Designing an antibody Fv against a rhodanese-like domain

The surface this antibody covers mixes helices, loops and parts of strands, with arginines and asparagines set among aromatic and aliphatic side chains. It belongs to a rhodanese-like domain-containing protein from a Pseudobdellovibrionaceae bacterium. All structures and outcomes here come from computation, not measurement.

Target sequence: MTSDFSLREIGGFQFENLIRNRIPFLLFNLGADTKGLFPSYHQGHLERQTIQGSQDEAVIKIREAAAPAEQAIVLLSQDGRSCELVATQLEEAGYTNVYWVKGGMNSLRQEITGG

Starting Fv: VH: QVQLLQSGAELVRPGASVTLSCKASGYTDSEDFGHWVKQTPVRGLDWIGAFDGEWDITASNQKVKGRAILTADKSSSTAYMELRSLTSEDSAVYYCTRAEYDEEGFVWGTGTTVTVSS VL: DVLMTQTPLSLPVSLGGQASISCRSSQSLSKNKGNADPEWYLQKPGQSPKLLIYKGPGRLSGVPDRFSGSGSGTDFTLKISRVETEDLGVYYCFQSRRYQLTFGGGTKLEIK

Predicted complex (target, then binder):
């Protein structure tokens, strides 16, 4: 299954639905600015799902949060870079349900707010 | 407004399975998301799981992992929960719920009472 | 799991009186900048739960200002001033942090 990585990228529609429908997931934010992305009620939910950290901190902080192996984890950076590497590190650490936002916050903000 | 209409009451034997349904009616921007919540007098509300029928993202409570199967049928706007290997501790009212983007909080279904006989 | 412990389980009050409901989490909810507060739901007899409070003083539209939420860390409180008959029912605190959703055990608000 050599092409499965494209199935792990999510866009603005999928991300918005995770927040809108209160789907439990863990957001690991690699330094992106998430302020003002959603109305107050939904923005609060987004913030409650978020762990902040650097690339090197992802495995450690997610383990400290005691996330189960099947926990849906979404990676977010400002421009989408580094997410695939961090996802690989998490998969090697035993996490089986890892995604990232294609194009990072730059793309996500355009898709959700229209620019 | 979205309304969530749930299947009728169930009386089942220990060890059996039950499938509960939840049909969304009315206008909605998204038809494939939702949650299942268990309610008993002793424990109150317990979240069971959530489903996303569009992208195959699901989550469930560790207490029911492996016994609860959450699915959805987009064409009929119906979500399902199959709960297997029932015991008396599964006797409860089960709600489906959905969050709508332009609403704060959840829309709740009518509830389905499941009674597991002793 | 993040456990949510509510006290008291039953809270008798006089009409016009005050009520205070406590919710304690097994883990700190204060990892986000100012958005750590649990949500509060009311389930009136024969009805589904309805959201009242999110983000501390952030009441939903149509919720009277006599309802207020407060707290931080692991300790949270819902206060109701001037209790009315429409306020009766079971109150639940609720958290939706990270990978799980957890309700408290409920507090039944009832008239003395």
């Amino acid at each position: 299954m050599t092409s499965d990585f494209s199935l792990r990228e999510i866009g603005g529609f999928q991300f918005e639905n995770l927040i809108r429908n209160r789907i439990p997931f863990l957001l690991f934010n690699l330094g992106a600015d998430t302020k003002g992305l959603f109305p107050s009620y939904h923005q609060g939910h987004l913030e409650r799902q978020t762990i902040q950290g650097s690339q090197d901190e992802a495995v450690i902080k997610i383990r400290e949060a005691a996330a189960p192996a099947e926990q849906a984890i979404v990676l977010l950076s400002q421009d989408g870079r580094s997410c695939e590497l961090v996802a690989t590190q998490l998969e090697e650490a035993g996490y089986t349900n890892v995604y990232w936002v294609k194009g990072g916050m730059n793309s996500l903000r355009q898709e959700i707010t229209g620019g | 407004q979205v309304q969530l209409l749930q299947s009728g009451a169930e009386l089942v034997r220990p060890g059996a399975s039950v499938t509960l349904s939840c049909k969304a009616s009315g206008y909605t921007d998204s038809e494939d998301f939702g949650h299942w919540v268990k309610q008993t007098p002793v424990r109150g509300l317990d979240w069971i799981g959530a489903f996303d029928g569009e992208w195959d993202i699901t989550a469930s409570n560790q207490k029911v992992k492996g016994r609860a199967i959450l699915t959805a049928d987009k064409s009929s706007s119906t979500a399902y929960m199959e709960l297997r290997s029932l015991t008396s501790e599964d006797s409860a009212v089960y709600y489906c719920t959905r969050a709508e983007y332009d609403e704060e909080g959840f829309v709740w279904g009518t509830g389905t009472t499941v009674t597991v006989s002793s | 799991d993040v456990l949510m412990t509510q006290t008291p389980l039953s809270l008798p009050v006089s009409l016009g009186g005050q009520a205070s409901i406590s919710c304690r989490s097994s883990q700190s909810l204060s990892k986000n900048k100012g958005n750590a507060d649990p949500e509060w739901y009311l389930q009136k007899p024969g009805q589904s739960p309805k959201l009242l409070i999110y983000k501390g003083p952030g009441r939903l539209s149509g919720v009277p200002d006599r309802f207020s939420g407060s707290g931080s860390g692991t300790d949270f409180t819902l206060k109701i001033s001037r209790v009315e008959t429409e306020d009766l029912g079971v109150y639940y605190c609720f958290q939706s942090r990270r990978y799980q959703l957890t309700f408290g055990g409920g507090t039944k608000l009832e008239i003395k």

HC and LC denote the binder's heavy and light chains, each numbered sequentially. Every candidate is made from and compared with the parent sequence, the best design so far, and its mutations carry forward only if it ranks higher.

What happens with D to R at position 29 and G to F at position 105, both in HC? Predicted binding is reduced. In the parent sequence, HC D29 has no lasting contact, while the backbone of HC G105 hydrogen bonds to target Y41. The candidate cannot be placed reliably on the target. A ring may be too bulky for the glycine's site, but either mutation could be responsible.

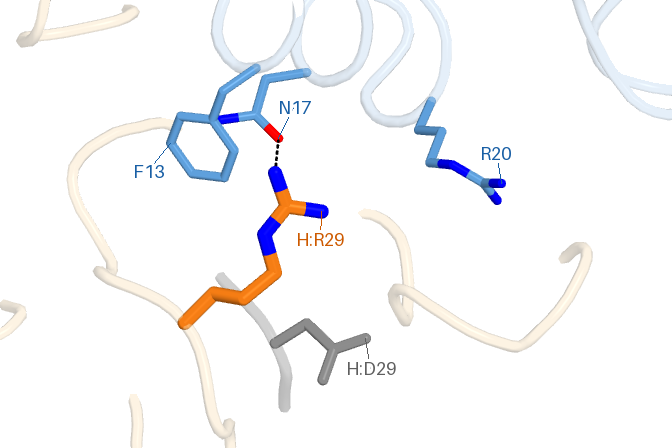
HC D to R at position 29 with target F13, N17 and R20, showing the old side chain in gray, the new in orange and the target in blue. These views use one predicted model apiece and draw its polar contacts as dashes; a bond that most other predictions lack is treated as absent in the text.

How does E to Y at position 39 of LC fare? It ranks lower. LC E39 forms salt bridges with target R22 and R48, and with tyrosine there the modelled binding arrangement becomes uncertain. This mutation stands alone, so it suggests that these arginines favor a negative partner over a large neutral ring.

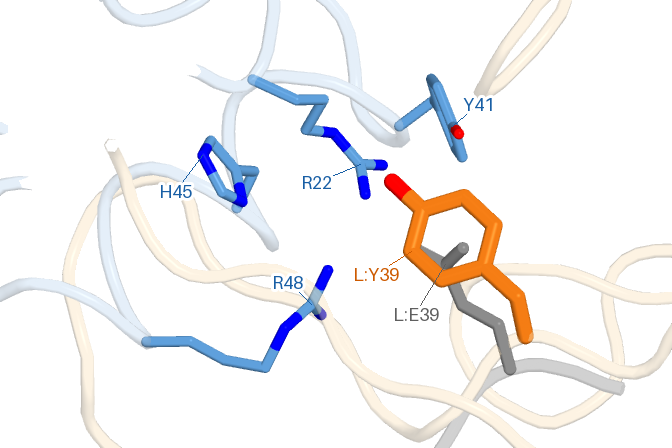
LC E to Y at position 39, overlaid on the parent's pose, with target R22, Y41, H45 and R48.

What about Y to G at position 101 and G to P at position 105 in HC? The pair reduces predicted binding. HC Y101 only grazes target R20, and HC G105 bonds to target Y41 through its backbone. No dependable complex emerges for the candidate. Adding flexibility at one site and rigidity at another may reshape the loop.

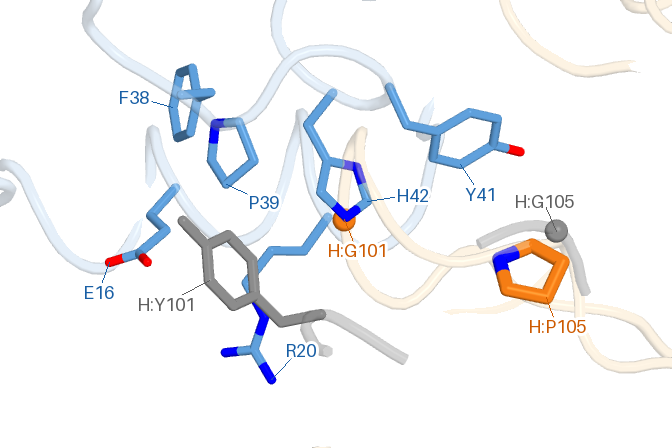
HC Y to G at position 101 and G to P at position 105, overlaid on the parent's pose, with target R20, Y41 and H42.

Does F to W at position 33 of HC make a difference? Predicted binding is essentially unchanged. HC F33 rests against target N17, N21 and I23, whereas the larger tryptophan keeps only N21. Elsewhere, HC I57 gains target A72, while HC H35 loses target R22 and LC R97 loses target R48. The extra bulk brings no evident benefit.

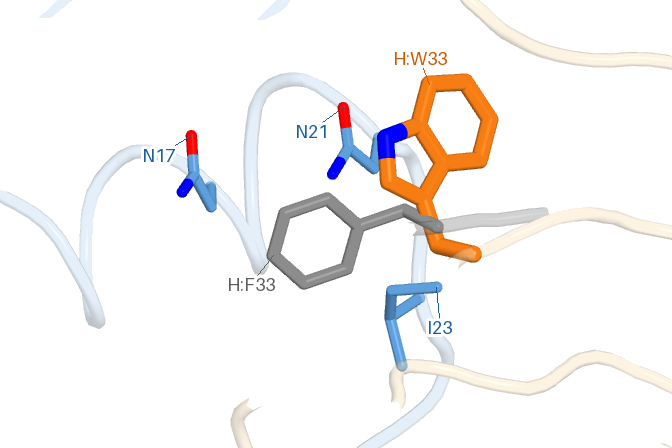
HC F to W at position 33 with target N17, N21 and I23.

What follows from D to S at position 52 of HC? Predicted binding is improved, and this becomes the parent sequence. Neither residue holds a contact with the target, so the effect is probably indirect. Nearby, HC W55 now reaches target I10 and HC I57 reaches target A72; farther off, LC N35 adds a backbone hydrogen bond to target R48. A small, neutral serine may let its loop settle against the hydrophobic patch.

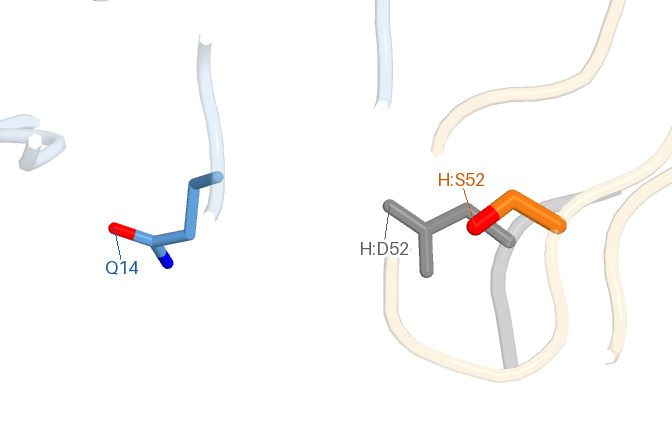
HC D to S at position 52 with target Q14.

Where do D to S at position 102 and E to R at position 103 of HC leave the design? It ranks about level, so neither is kept. HC E103 only brushes target Y41 and H42, and HC D102 and both replacements make no persistent contact. That may be why so large a change in charge is tolerated.

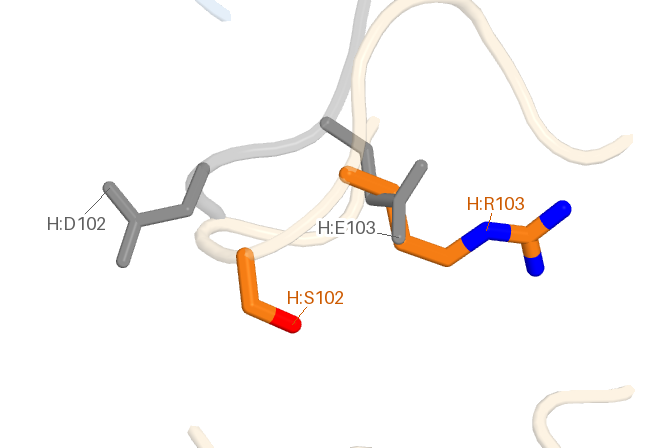
HC D to S at position 102 and E to R at position 103, with the old binder overlaid on the new pose.

What does D to H at position 37 of LC do? The candidate ranks lower. Neither side chain engages the target consistently, but nearby LC N35 loses its hydrogen bonds to target E47 and R48. The aspartate may support the loop's shape or complement the positive surface nearby.

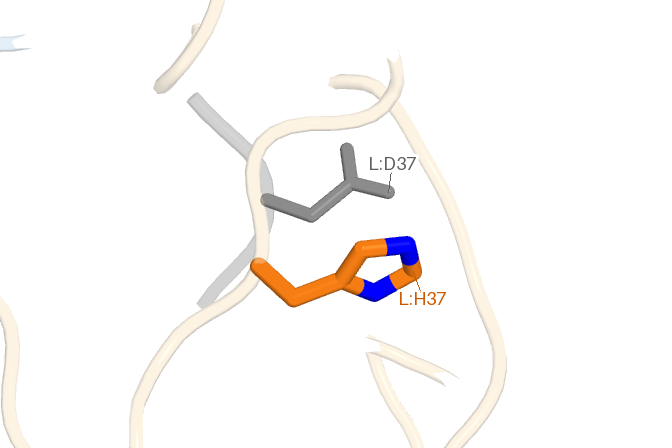
LC D to H at position 37.

And F to Y at position 94 of LC? Predicted binding is reduced. The faint contact between LC F94 and target R22 disappears, as does the hydrogen bond from LC S96 to that arginine. Tyrosine adds only a hydroxyl, which suggests that this spot has little tolerance for extra size or polarity.

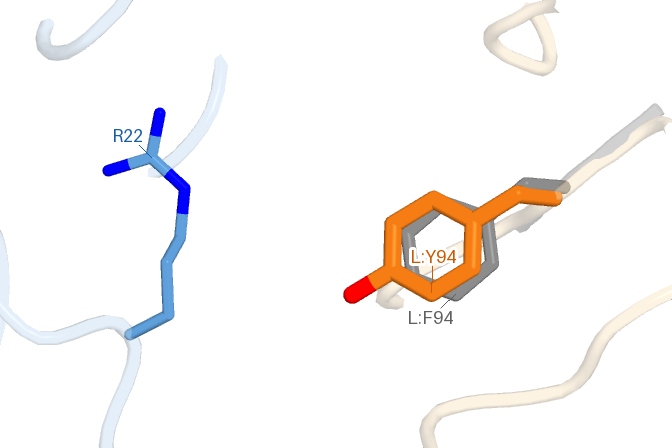
LC F to Y at position 94 with target R22.

What comes of E to D at position 54 and E to F at position 104 in HC? The candidate ranks higher, and both mutations enter the parent sequence. Shortening HC E54 removes marginal contacts with target F13 and N17. HC F104 lies against target Y41, as the glutamate did, and an aromatic ring plausibly suits that tyrosine better. The share of each mutation is unknown.

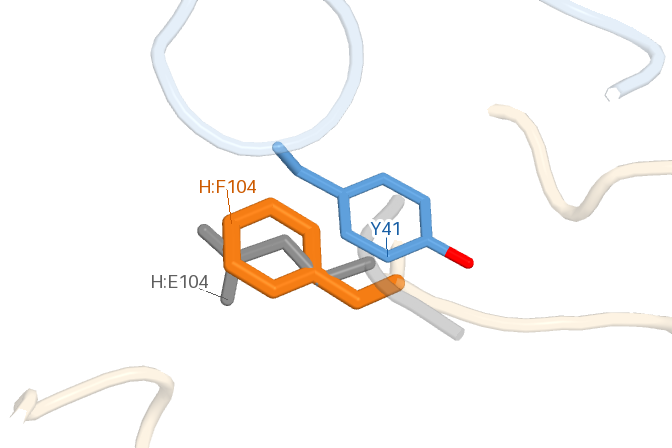
HC E to F at position 104 with target Y41.

How do E to D at position 31 and F to I at position 106 of HC fare? Predicted binding is greatly reduced. HC E31 leans on target F13, but the shorter aspartate only skims target N17. HC F106 sits against target R22, a contact isoleucine does not maintain. The salt bridge from LC E39 to target R48 also goes. Lost reach and the loss of a flat ring beside arginine may both matter.

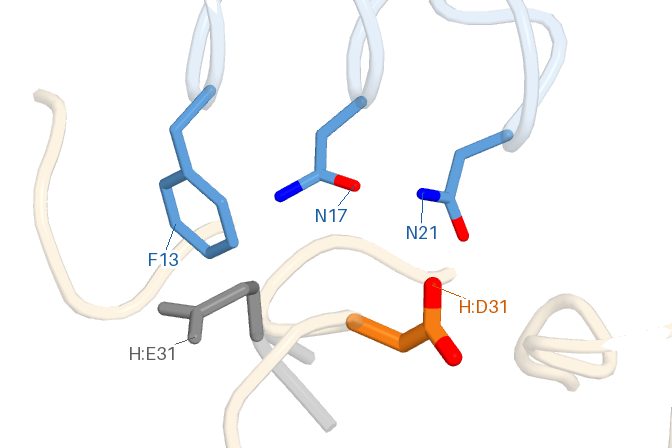
HC E to D at position 31 with target F13, N17 and N21.

What if HC takes E to F at position 31 and H to Q at position 35? This candidate ranks far lower. HC F31 gives up the contact with target F13. HC Q35 keeps the histidine's hydrogen bond to the backbone of target N21 and also bonds to that of R22, while its packing shifts from target I23 to R22. HC I57 loses target L18, and LC S96 loses its bond to target R22. The added backbone bonding apparently cannot offset the wider disturbance.

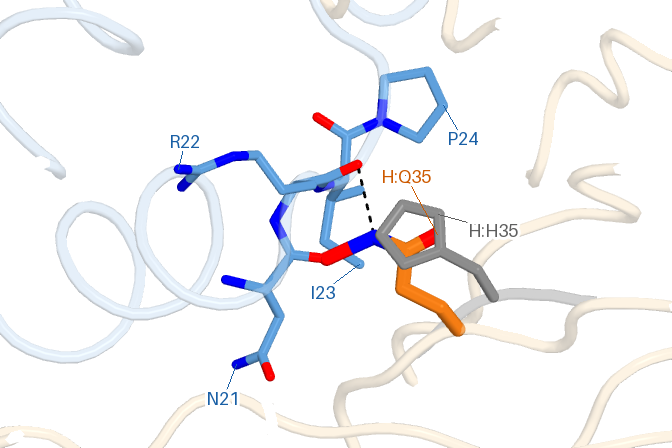
HC H to Q at position 35 with target N21, R22, I23 and P24.

What is the effect of A to D at position 99 with F to N at position 104 in HC? Predicted binding is sharply reduced. HC A99 touches only target N21, whereas aspartate also reaches target R20 and forms a salt bridge with R22. However, HC N104 loses the packing on target Y41, and LC N35 loses its bonds to target E47 and R48. Removing the ring, or the cost of burying a charge, may outweigh the new pairing.

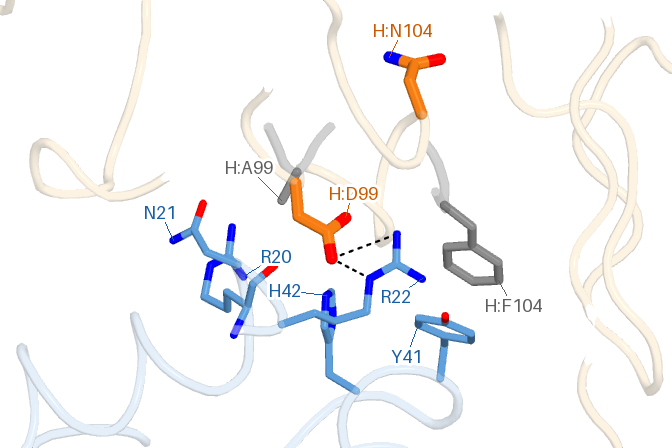
HC A to D at position 99 and F to N at position 104 with target R20, N21, R22, Y41 and H42.

How does the design respond to G to Y at position 34 and G to L at position 105 of HC? It ranks lower. HC G34's light touch on target I23 and HC G105's backbone bond to target Y41 both vanish, although HC F104 gains target H42. Either site may need glycine's small size or backbone freedom.

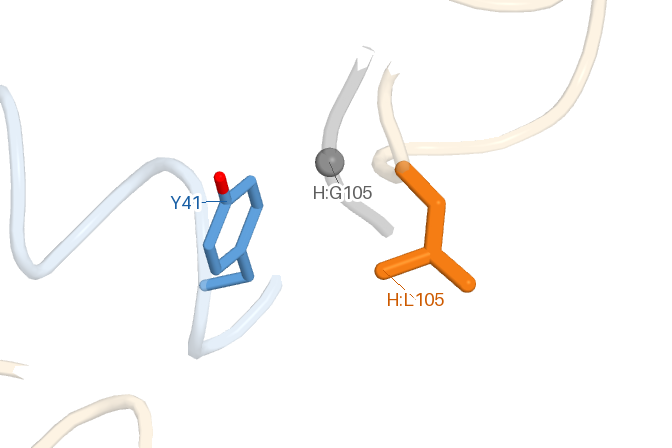
HC G to L at position 105 with target Y41.

What about E to D at position 31 of HC together with R to Y at position 98 of LC? Predicted binding is reduced. At HC position 31, packing on target F13 fades to a glancing contact. LC R98 lies along target Q49 and I51 and makes a backbone hydrogen bond to Q49, none of which tyrosine retains. LC N35 and E39 also let go of target R48, so both chains may contribute.

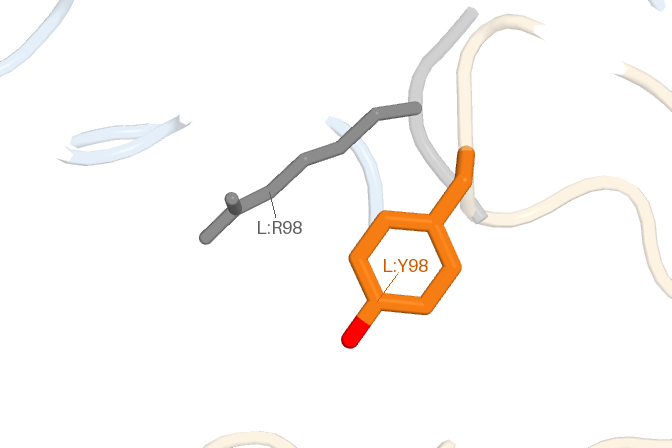
LC R to Y at position 98, with the old binder overlaid on the new pose.

What happens with A to Y at position 99 of HC and S to D at position 96 of LC? Predicted binding is improved, and both mutations are carried forward. HC Y99 extends the alanine's contact with target N21 to R22 and H42. LC D96 replaces the serine's hydrogen bonds to target R22 and R48 with salt bridges, giving up a backbone bond to target Q49. Fuller packing and matched charge are both plausible causes. HC G105 loses its bond to target Y41, so that bond appears dispensable.

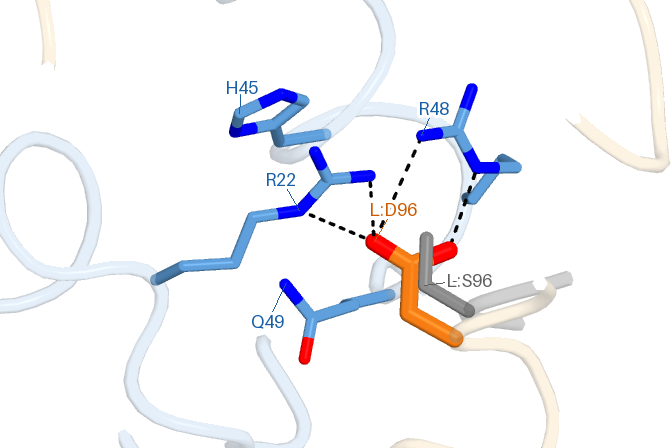
LC S to D at position 96 with target R22, H45, R48 and Q49.

Where do F to G at position 33 of HC and K to Y at position 33 of LC lead? Predicted binding is about unchanged, and the parent sequence stays. HC G33 trades packing on target N17, N21 and I23 for a backbone hydrogen bond to N21. LC Y33 meets target R48, where lysine had no stable contact, but the positive LC K55 also comes close to that arginine. Gains and losses may cancel.

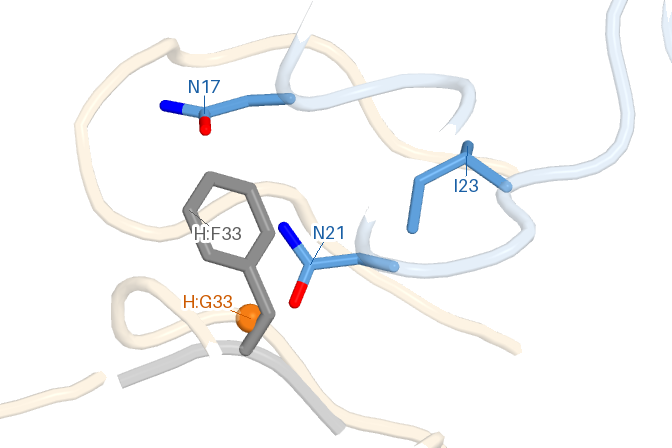
HC F to G at position 33 with target N17, N21 and I23.

What results from R to H at position 98 and Y to Q at position 99 in LC? The candidate ranks lower. In this parent sequence LC R98 has no lasting contact, and histidine makes none either. LC Y99 covers target L26, Q49 and Q71, while glutamine misses Q49. HC T58 also loses a hydrogen bond to target N97. The broad ring may fit this patch better, though the mutations are not tested separately.

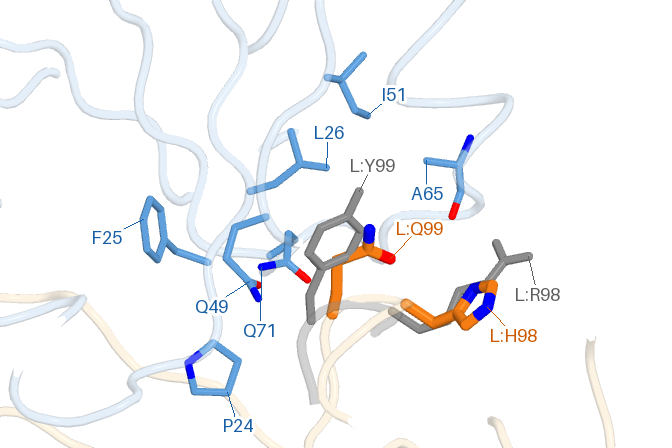
LC R to H at position 98 and Y to Q at position 99 with target residues including L26, Q49, I51 and Q71.

The best design overall has, in HC, D to S at position 52, E to D at position 54, A to Y at position 99 and E to F at position 104, plus S to D at position 96 of LC. It ranks far higher than the start, and its interface is predicted with confidence.

Final Fv: VH: QVQLLQSGAELVRPGASVTLSCKASGYTDSEDFGHWVKQTPVRGLDWIGAFSGDWDITASNQKVKGRAILTADKSSSTAYMELRSLTSEDSAVYYCTRYEYDEFGFVWGTGTTVTVSS VL: DVLMTQTPLSLPVSLGGQASISCRSSQSLSKNKGNADPEWYLQKPGQSPKLLIYKGPGRLSGVPDRFSGSGSGTDFTLKISRVETEDLGVYYCFQDRRYQLTFGGGTKLEIK

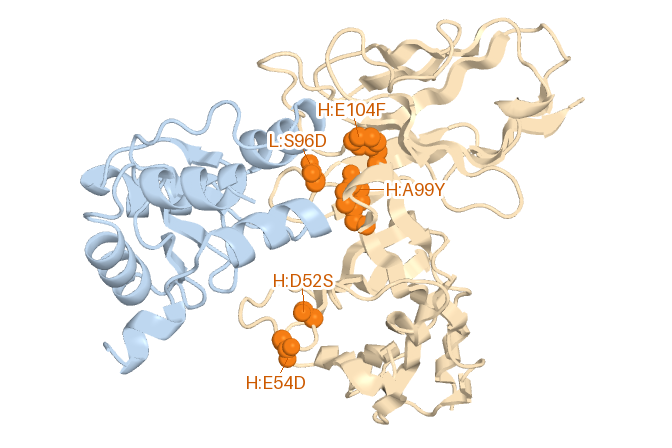
The final complex, with the target pale blue, the binder pale orange and side chains that differ from the start as orange spheres.

The predictions favor acidic side chains at LC 39 and 96, facing target R22 and R48, with aromatic rings around them: LC F94 against target R22, HC Y99 across target N21, R22 and H42, and HC F104 on target Y41 and H42. They also favor serine over aspartate at HC 52, near where HC W55 and I57 cover target L18 and its surroundings. HC H35 supplies a hydrogen bond to the backbone of target N21, and LC Y99 lays a ring over target L26, Q49 and Q71. Many of these preferences are inferred from paired mutations.

The predictions argue against tyrosine at LC 39 or 94 and histidine at LC 37. Candidates replacing HC E31, G105 or F106 also rank lower, though always with another mutation present, while HC 33, 102 and 103 appear more tolerant. Above all, they favor adding charge pairing and aromatic packing together, since a new salt bridge or hydrogen bond need not make up for packing lost elsewhere.